Fitting a minibinder to a phosphotransferase IIB subunit

How does a small helical protein cover a patch where greasy side chains lie among charged groups and loop backbone? Burying hydrocarbon is generally favorable, but a polar group that loses its water needs another partner. That is the problem posed by our target, the lactose/cellobiose-specific IIB subunit of a phosphotransferase system from Thermoanaerobacteraceae.

The target sequence: MKIVTICGMGVGTSVIAKMNVENLLKKLNLDGDVQSCDLGSVTSTNADIYVTTKEIYETLPDSIKSKTIQISNFVVMKEVEEALIPVLKK

The starting binder, 66 residues long: SKFSPEENEEMKEFLENILDYIDREGLHGRRIRRFKNAIRRLLDLFDSEDADEIDVDDVIDTLASF

In silico complex, binder last:
């Protein structure tokens, strides 16, 4: 399973988003690869699931949106869990 | 909002985990160094007499600003 986090220009958000999603996969005992990308690279990056914030989500092509999960704040692990667990355990 | 003592310790652990993650991933550069220094300043604040005055939203905003 490949998960791509789509972040803006911030290095802090990119680091934390990738770390928190990786830690969630470990907590759930799931195999997966997590990669971060910026908005300019999203159409050239393959993923099973994309993860981003509402603002970025609204700018995505429809083909990417259909595979994208919105999280309100990557820094808050509870929000990462609430958004992703339902999708990861289906 | 303010941290409880348990939430304070959880945030300190989270901040330390970010520093460890950066090192494990081999991340470097000026923006990374500035981010790590901001995290260290937050950790110092959590160890100070002002720890009970720390606003959760301010910490989150600080981390997101880098």

All structures and effects on binding here come from computational prediction, and none is measured. Each candidate mutates the current lead, meaning the best binder so far.

The binder's terminal Phe66 makes a backbone-to-backbone hydrogen bond with target Val11. What does mutating phenylalanine 66 to glutamine do to binding strength? Predicted strength increases, and this candidate becomes the current lead. The Gln66 backbone bonds to target Gly12 as well as Val11. A flexible, polar side chain may suit this chain end better than an aromatic ring.

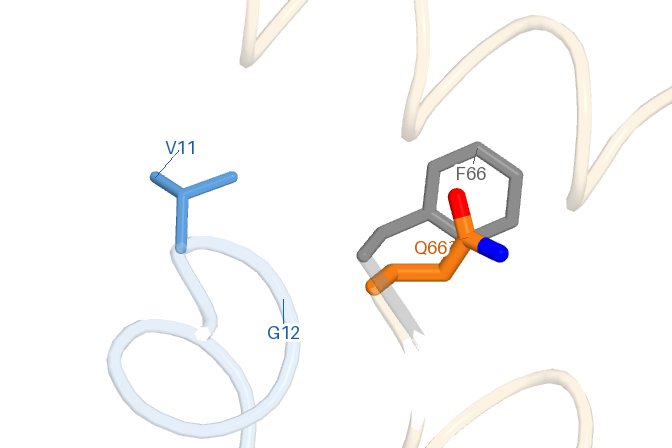
Phenylalanine 66 to glutamine beside target Val11 and Gly12, with the old side chain gray, the new one orange and target residues blue. Only one of the repeated predictions is pictured each time, with dashes for its possible hydrogen bonds; only those that persist from model to model count as bonds in the text.

In the binder's third helix, Ile60 rests against target Val75 and Val76, while Ala64 grazes target Thr13 and Val75. Would isoleucine 60 to glutamate plus alanine 64 to glutamate hurt binding? Yes, the pair is predicted to hurt and is dropped. Glu60 hydrogen-bonds to target Asn73 but gives up the valines, and Glu64 makes only glancing contact. Binder Leu63 also loses target Val75, and binder Gln66 its bond to target Gly12. Charged groups probably cover these valines poorly.

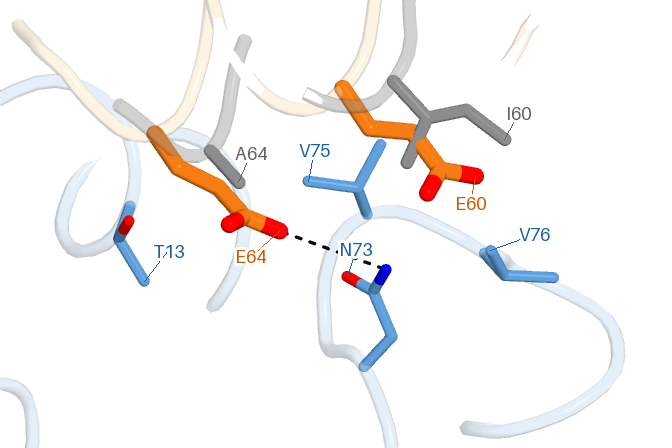
Isoleucine 60 to glutamate and alanine 64 to glutamate, with target Thr13, Asn73, Val75 and Val76.

In the first helix, binder Phe14 lies against target Met19, which binder Asn17 just brushes. Does phenylalanine 14 to arginine with asparagine 17 to glycine reduce affinity? Yes, predicted affinity falls sharply. Arg14 hydrogen-bonds to the backbone of target Val75 but no longer packs against Met19. Losing the ring may be costly, and glycine tends to loosen helices, so either mutation could be responsible.

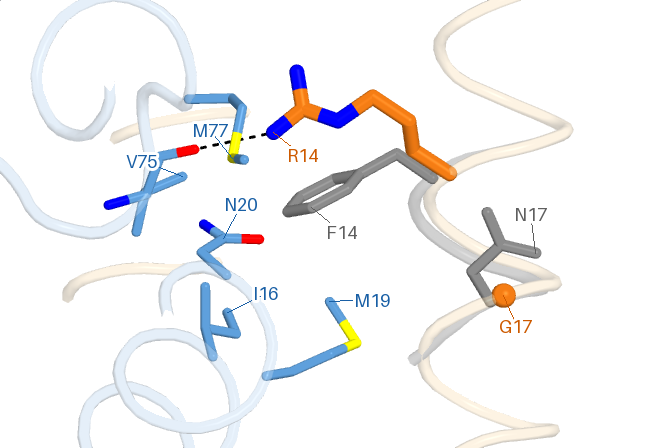
Phenylalanine 14 to arginine and asparagine 17 to glycine, near target Met19, Asn20 and Val75.

Binder Leu27, in a loop, skims target Val15, and binder Leu63, in the third helix, leans on target Val75. Is leucine 27 to isoleucine with leucine 63 to phenylalanine a gain, a loss or neutral? A large predicted loss. Ile27 still only skims, while Phe63 reaches target Ile16 as well as Val75. Binder Ile22 now meets target Val15, but binder Gln66 loses its bond to target Gly12. Perhaps the bulky ring displaces the nearby chain end.

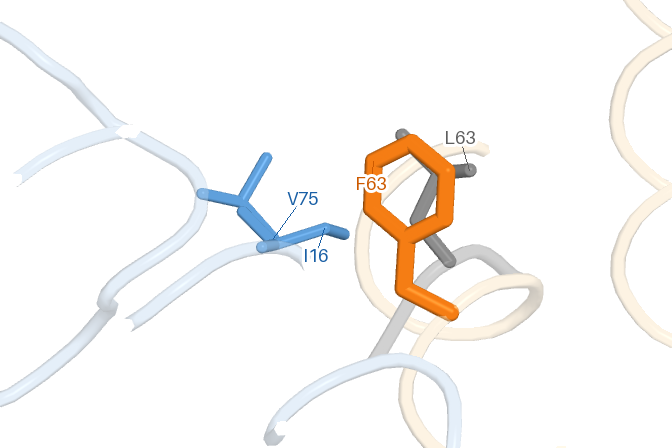
Leucine 63 to phenylalanine, with target Ile16 and Val75.

From the second helix, binder Phe35 covers target Gly12, Val15 and Ile16. Is it true that phenylalanine 35 to leucine would outperform the current lead? False, it is predicted to underperform badly. Leu35 keeps target Gly12 and Val15 but misses Ile16. Binder Leu63 and Gln66 also lose target Val75 and Gly12, respectively. Leucine is hydrophobic too, but it apparently lacks the breadth to span this patch.

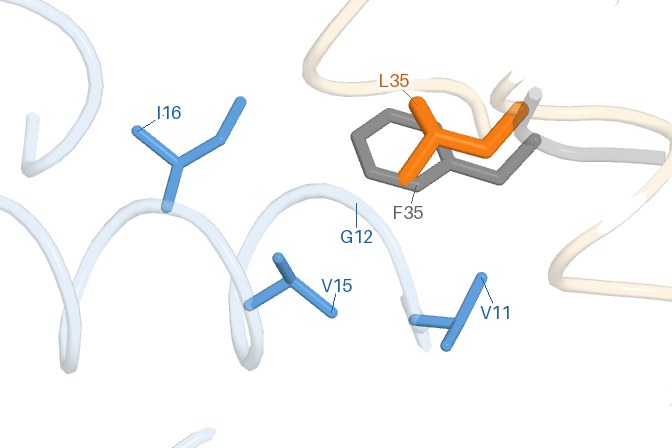
Phenylalanine 35 to leucine, with target Val11, Gly12, Val15 and Ile16.

Recall that binder Ile60 sits on target Val75 and Val76, and binder Leu63 on Val75. How do isoleucine 60 to leucine and leucine 63 to tyrosine affect binding strength? Computed strength decreases. Leu60 hardly reaches the valines, Tyr63 adds target Ile16, and the bond to target Gly12 disappears again. Isoleucine's branching may fit better at 60, or a ring may crowd 63.

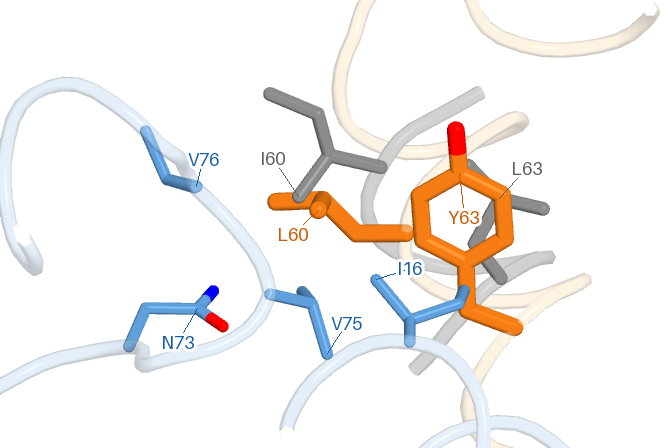
Isoleucine 60 to leucine and leucine 63 to tyrosine, with target Ile16, Asn73, Val75 and Val76.

On the binder's first helix, Tyr21 lies across target Val15, Met19 and Glu22, hydrogen-bonding to Lys18 and Glu22. Binder Glu25 forms a salt bridge with that lysine, though it sits near the like-charged glutamate. Would tyrosine 21 to phenylalanine with glutamate 25 to proline hurt binding? Yes, it is predicted to hurt a great deal. Phe21 still packs but has no hydroxyl to bond with, and Pro25 makes no lasting contact. The lost polar links probably matter, although proline may also disturb the helix.

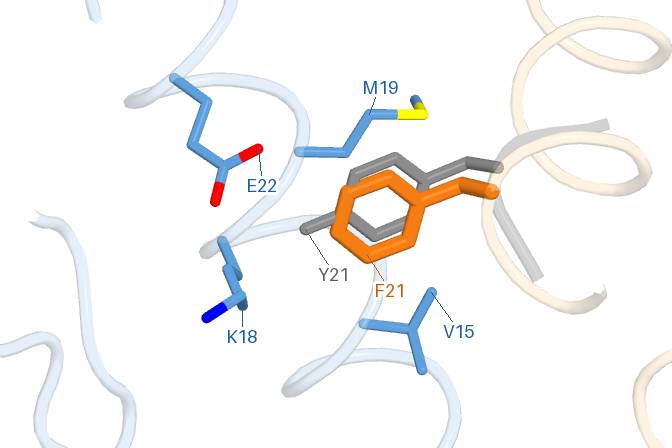
Tyrosine 21 to phenylalanine, with target Val15, Lys18, Met19 and Glu22.

Binder Phe14 rests on target Met19, whereas Ala38, in the binder's second helix, has no steady partner on the target. Should we call phenylalanine 14 to tyrosine with alanine 38 to threonine a gain, a loss or neutral? A predicted gain, and both mutations join Gln66 in the current lead. Tyr14 keeps Met19 and adds hydrogen bonds to target Asn20 and the Val75 backbone, while Thr38 stays off the interface. Tyrosine plausibly combines phenylalanine's packing with the polar reach that arginine offers, but it is not tested alone.

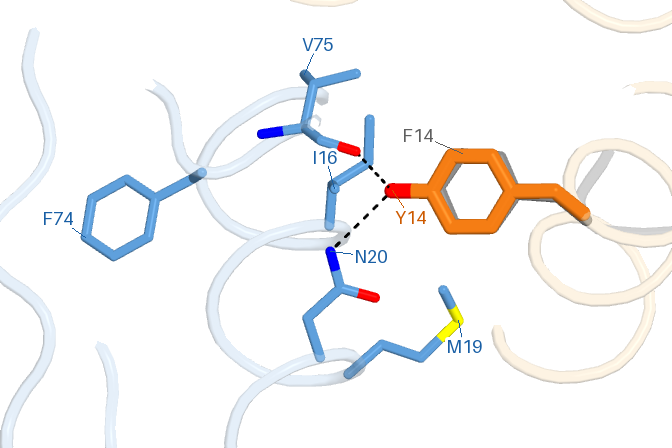
Phenylalanine 14 to tyrosine, near target Met19, Asn20 and Val75.

Asp23, in the binder's first helix, makes no persistent target contact. Does aspartate 23 to glutamate reduce affinity? No, predicted affinity stays about the same, so the current lead stands. Glu23 carries the same charge and likewise finds no partner.

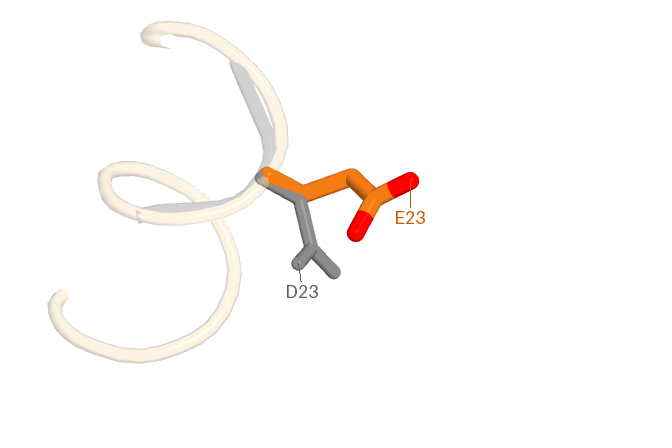
Aspartate 23 to glutamate, with no target residue close enough to draw.

Binder Lys2, in a loop, and Asp20, in the first helix, lie outside the interface. True or false: would lysine 2 to proline with aspartate 20 to alanine beat the current lead? False, the prediction is roughly a tie. Neither replacement engages the target, which suggests that these charges contribute little.

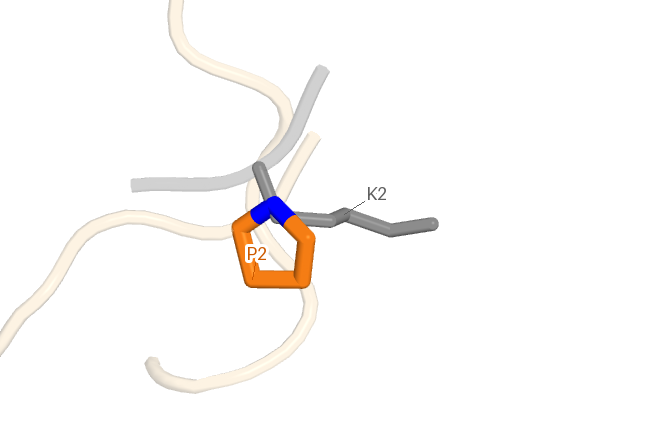
Lysine 2 to proline, with no target residue nearby.

Ile54 is another binder loop residue without a target partner. What happens to binding strength when isoleucine 54 to valine accompanies lysine 2 to proline? Modelled strength is essentially unaffected, presumably because both new residues also stay clear of the target.

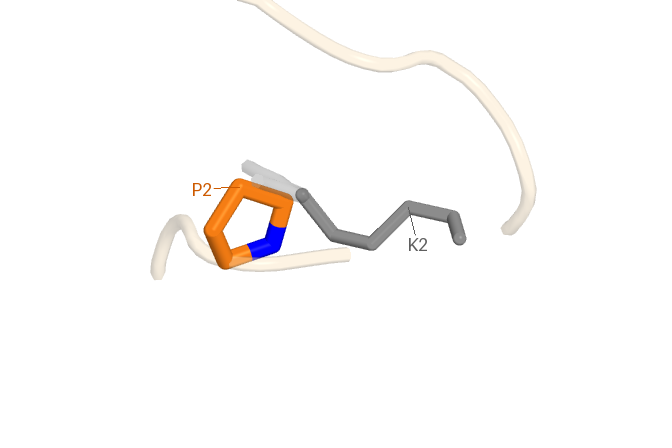
Lysine 2 to proline, with the target out of view.

Binder Thr62, in the third helix, has no regular target contact, just like Ile54. Would isoleucine 54 to valine plus threonine 62 to isoleucine hurt binding? No, little effect is expected. Neither Val54 nor Ile62 picks up a contact, so the interface probably sees no difference.

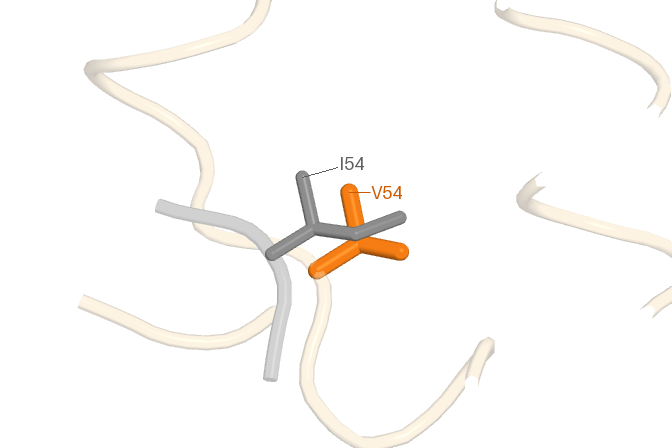
Isoleucine 54 to valine, with no target residue in range.

At the binder's tip, Gln66 bonds through its backbone to target Val11 and Gly12. Does glutamine 66 to tyrosine reduce affinity? Yes, computed affinity drops. Tyr66 keeps those bonds, so they do not explain the result. Binder Ile60 gains target Val75, while binder Leu27 and Leu63 lose target Val15 and Ile16, respectively. Since phenylalanine also trails glutamine, a ring here may seat the binder less well.

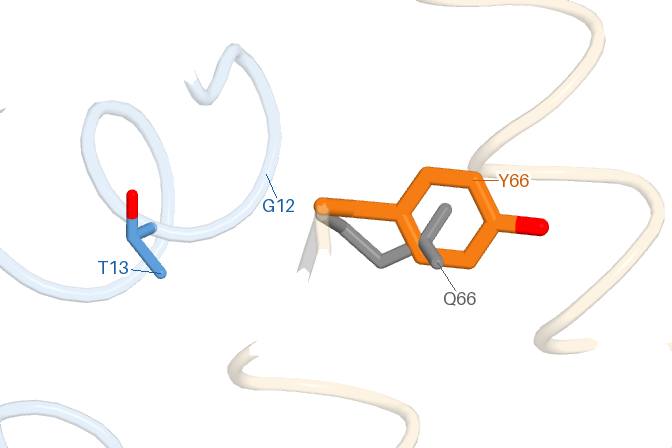
Glutamine 66 to tyrosine, with target Gly12 and Thr13.

Is threonine 62 to isoleucine alone, at a position with no target partner, a gain, a loss or neutral? Neutral, by prediction. Ile62 stays unengaged, so its extra hydrocarbon likely has nothing on the target to cover.

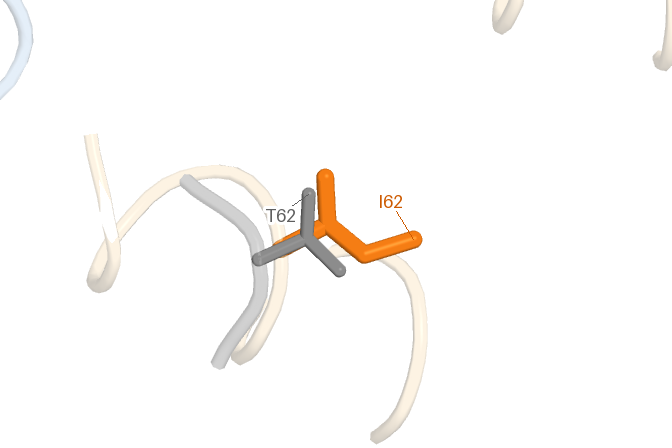
Threonine 62 to isoleucine, with no target residue near enough to show.

Asp58, in the binder's third helix, has no stable target contact. Is it true that aspartate 58 to alanine would outperform the current lead? False, the two are predicted to be about level, and aspartate stays. Ala58 makes no contact either, so the charge seems dispensable.

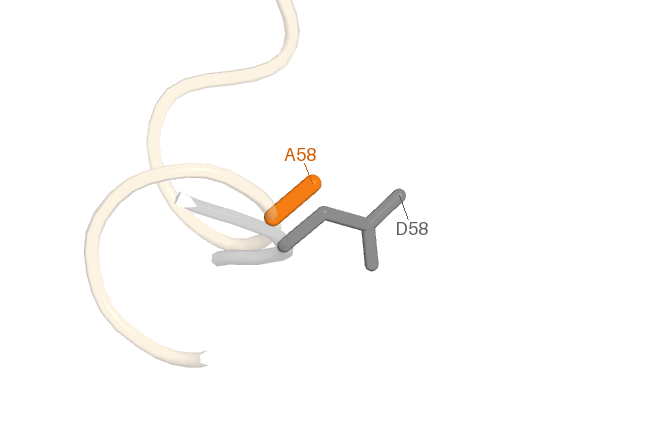
Aspartate 58 to alanine, with no target residue close by.

Arg31, in the binder's second helix, hydrogen-bonds to the backbone of target Met9 and lies along Val11. Binder Leu63 now touches target Ile16 and Val75. What do arginine 31 to methionine and leucine 63 to phenylalanine do to binding strength? Predicted strength decreases steeply. Met31 keeps the packing but loses the hydrogen bond. Phe63 retains leucine's partners, while binder Ile60 slips off target Val76. The missing bond may matter, but every candidate with a ring at 63 fares poorly, so the blame cannot be assigned.

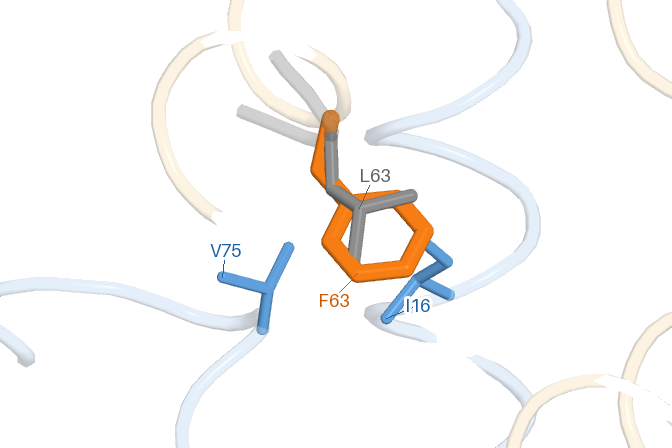
Leucine 63 to phenylalanine beside target Ile16 and Val75.

The best design overall carries phenylalanine 14 to tyrosine, alanine 38 to threonine and phenylalanine 66 to glutamine. It is predicted to bind better than the start, and its interface is modelled with confidence.

Its sequence: SKFSPEENEEMKEYLENILDYIDREGLHGRRIRRFKNTIRRLLDLFDSEDADEIDVDDVIDTLASQ

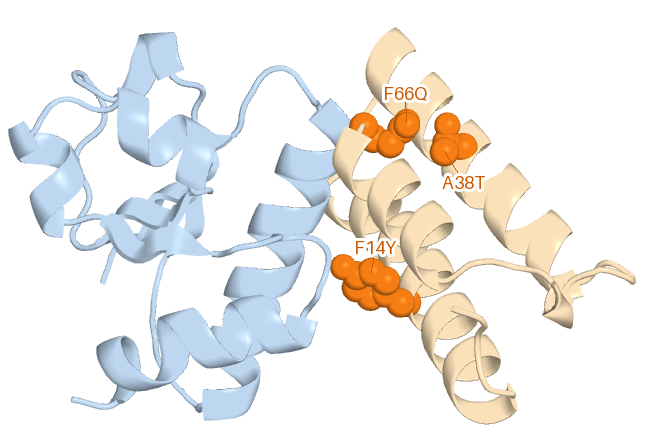
The whole final complex, with the target pale blue, the binder pale orange and side chains that differ from the start as orange spheres.

So what does this target want? The predictions favor a closely fitted hydrophobic center. Binder Phe35 spreads its ring over target Gly12, Val15 and Ile16, supported by the binder's aliphatic Ile18, Leu27 and Ile32. Binder Ile60 and Leu63 cover target Val76, Val75 and Ile16.

Around that center, they favor residues that satisfy polar groups: binder Tyr14 for target Asn20 and the Val75 backbone, binder Tyr21 and Glu25 around target Lys18, and binder Arg31 and Gln66 for the target backbone at Met9, Val11 and Gly12. The mutations tried at binder positions 2, 20, 23, 54, 58 and 62 make little predicted difference.

Most directly, the predictions argue against shrinking Phe35 to leucine or placing a ring at 66. With less certainty, because those mutations come in pairs, they also disfavor rings at 63, acids facing the target's valines, glycine or proline in the first helix, and giving up the ring at 14 or the polar groups at 21, 25 and 31.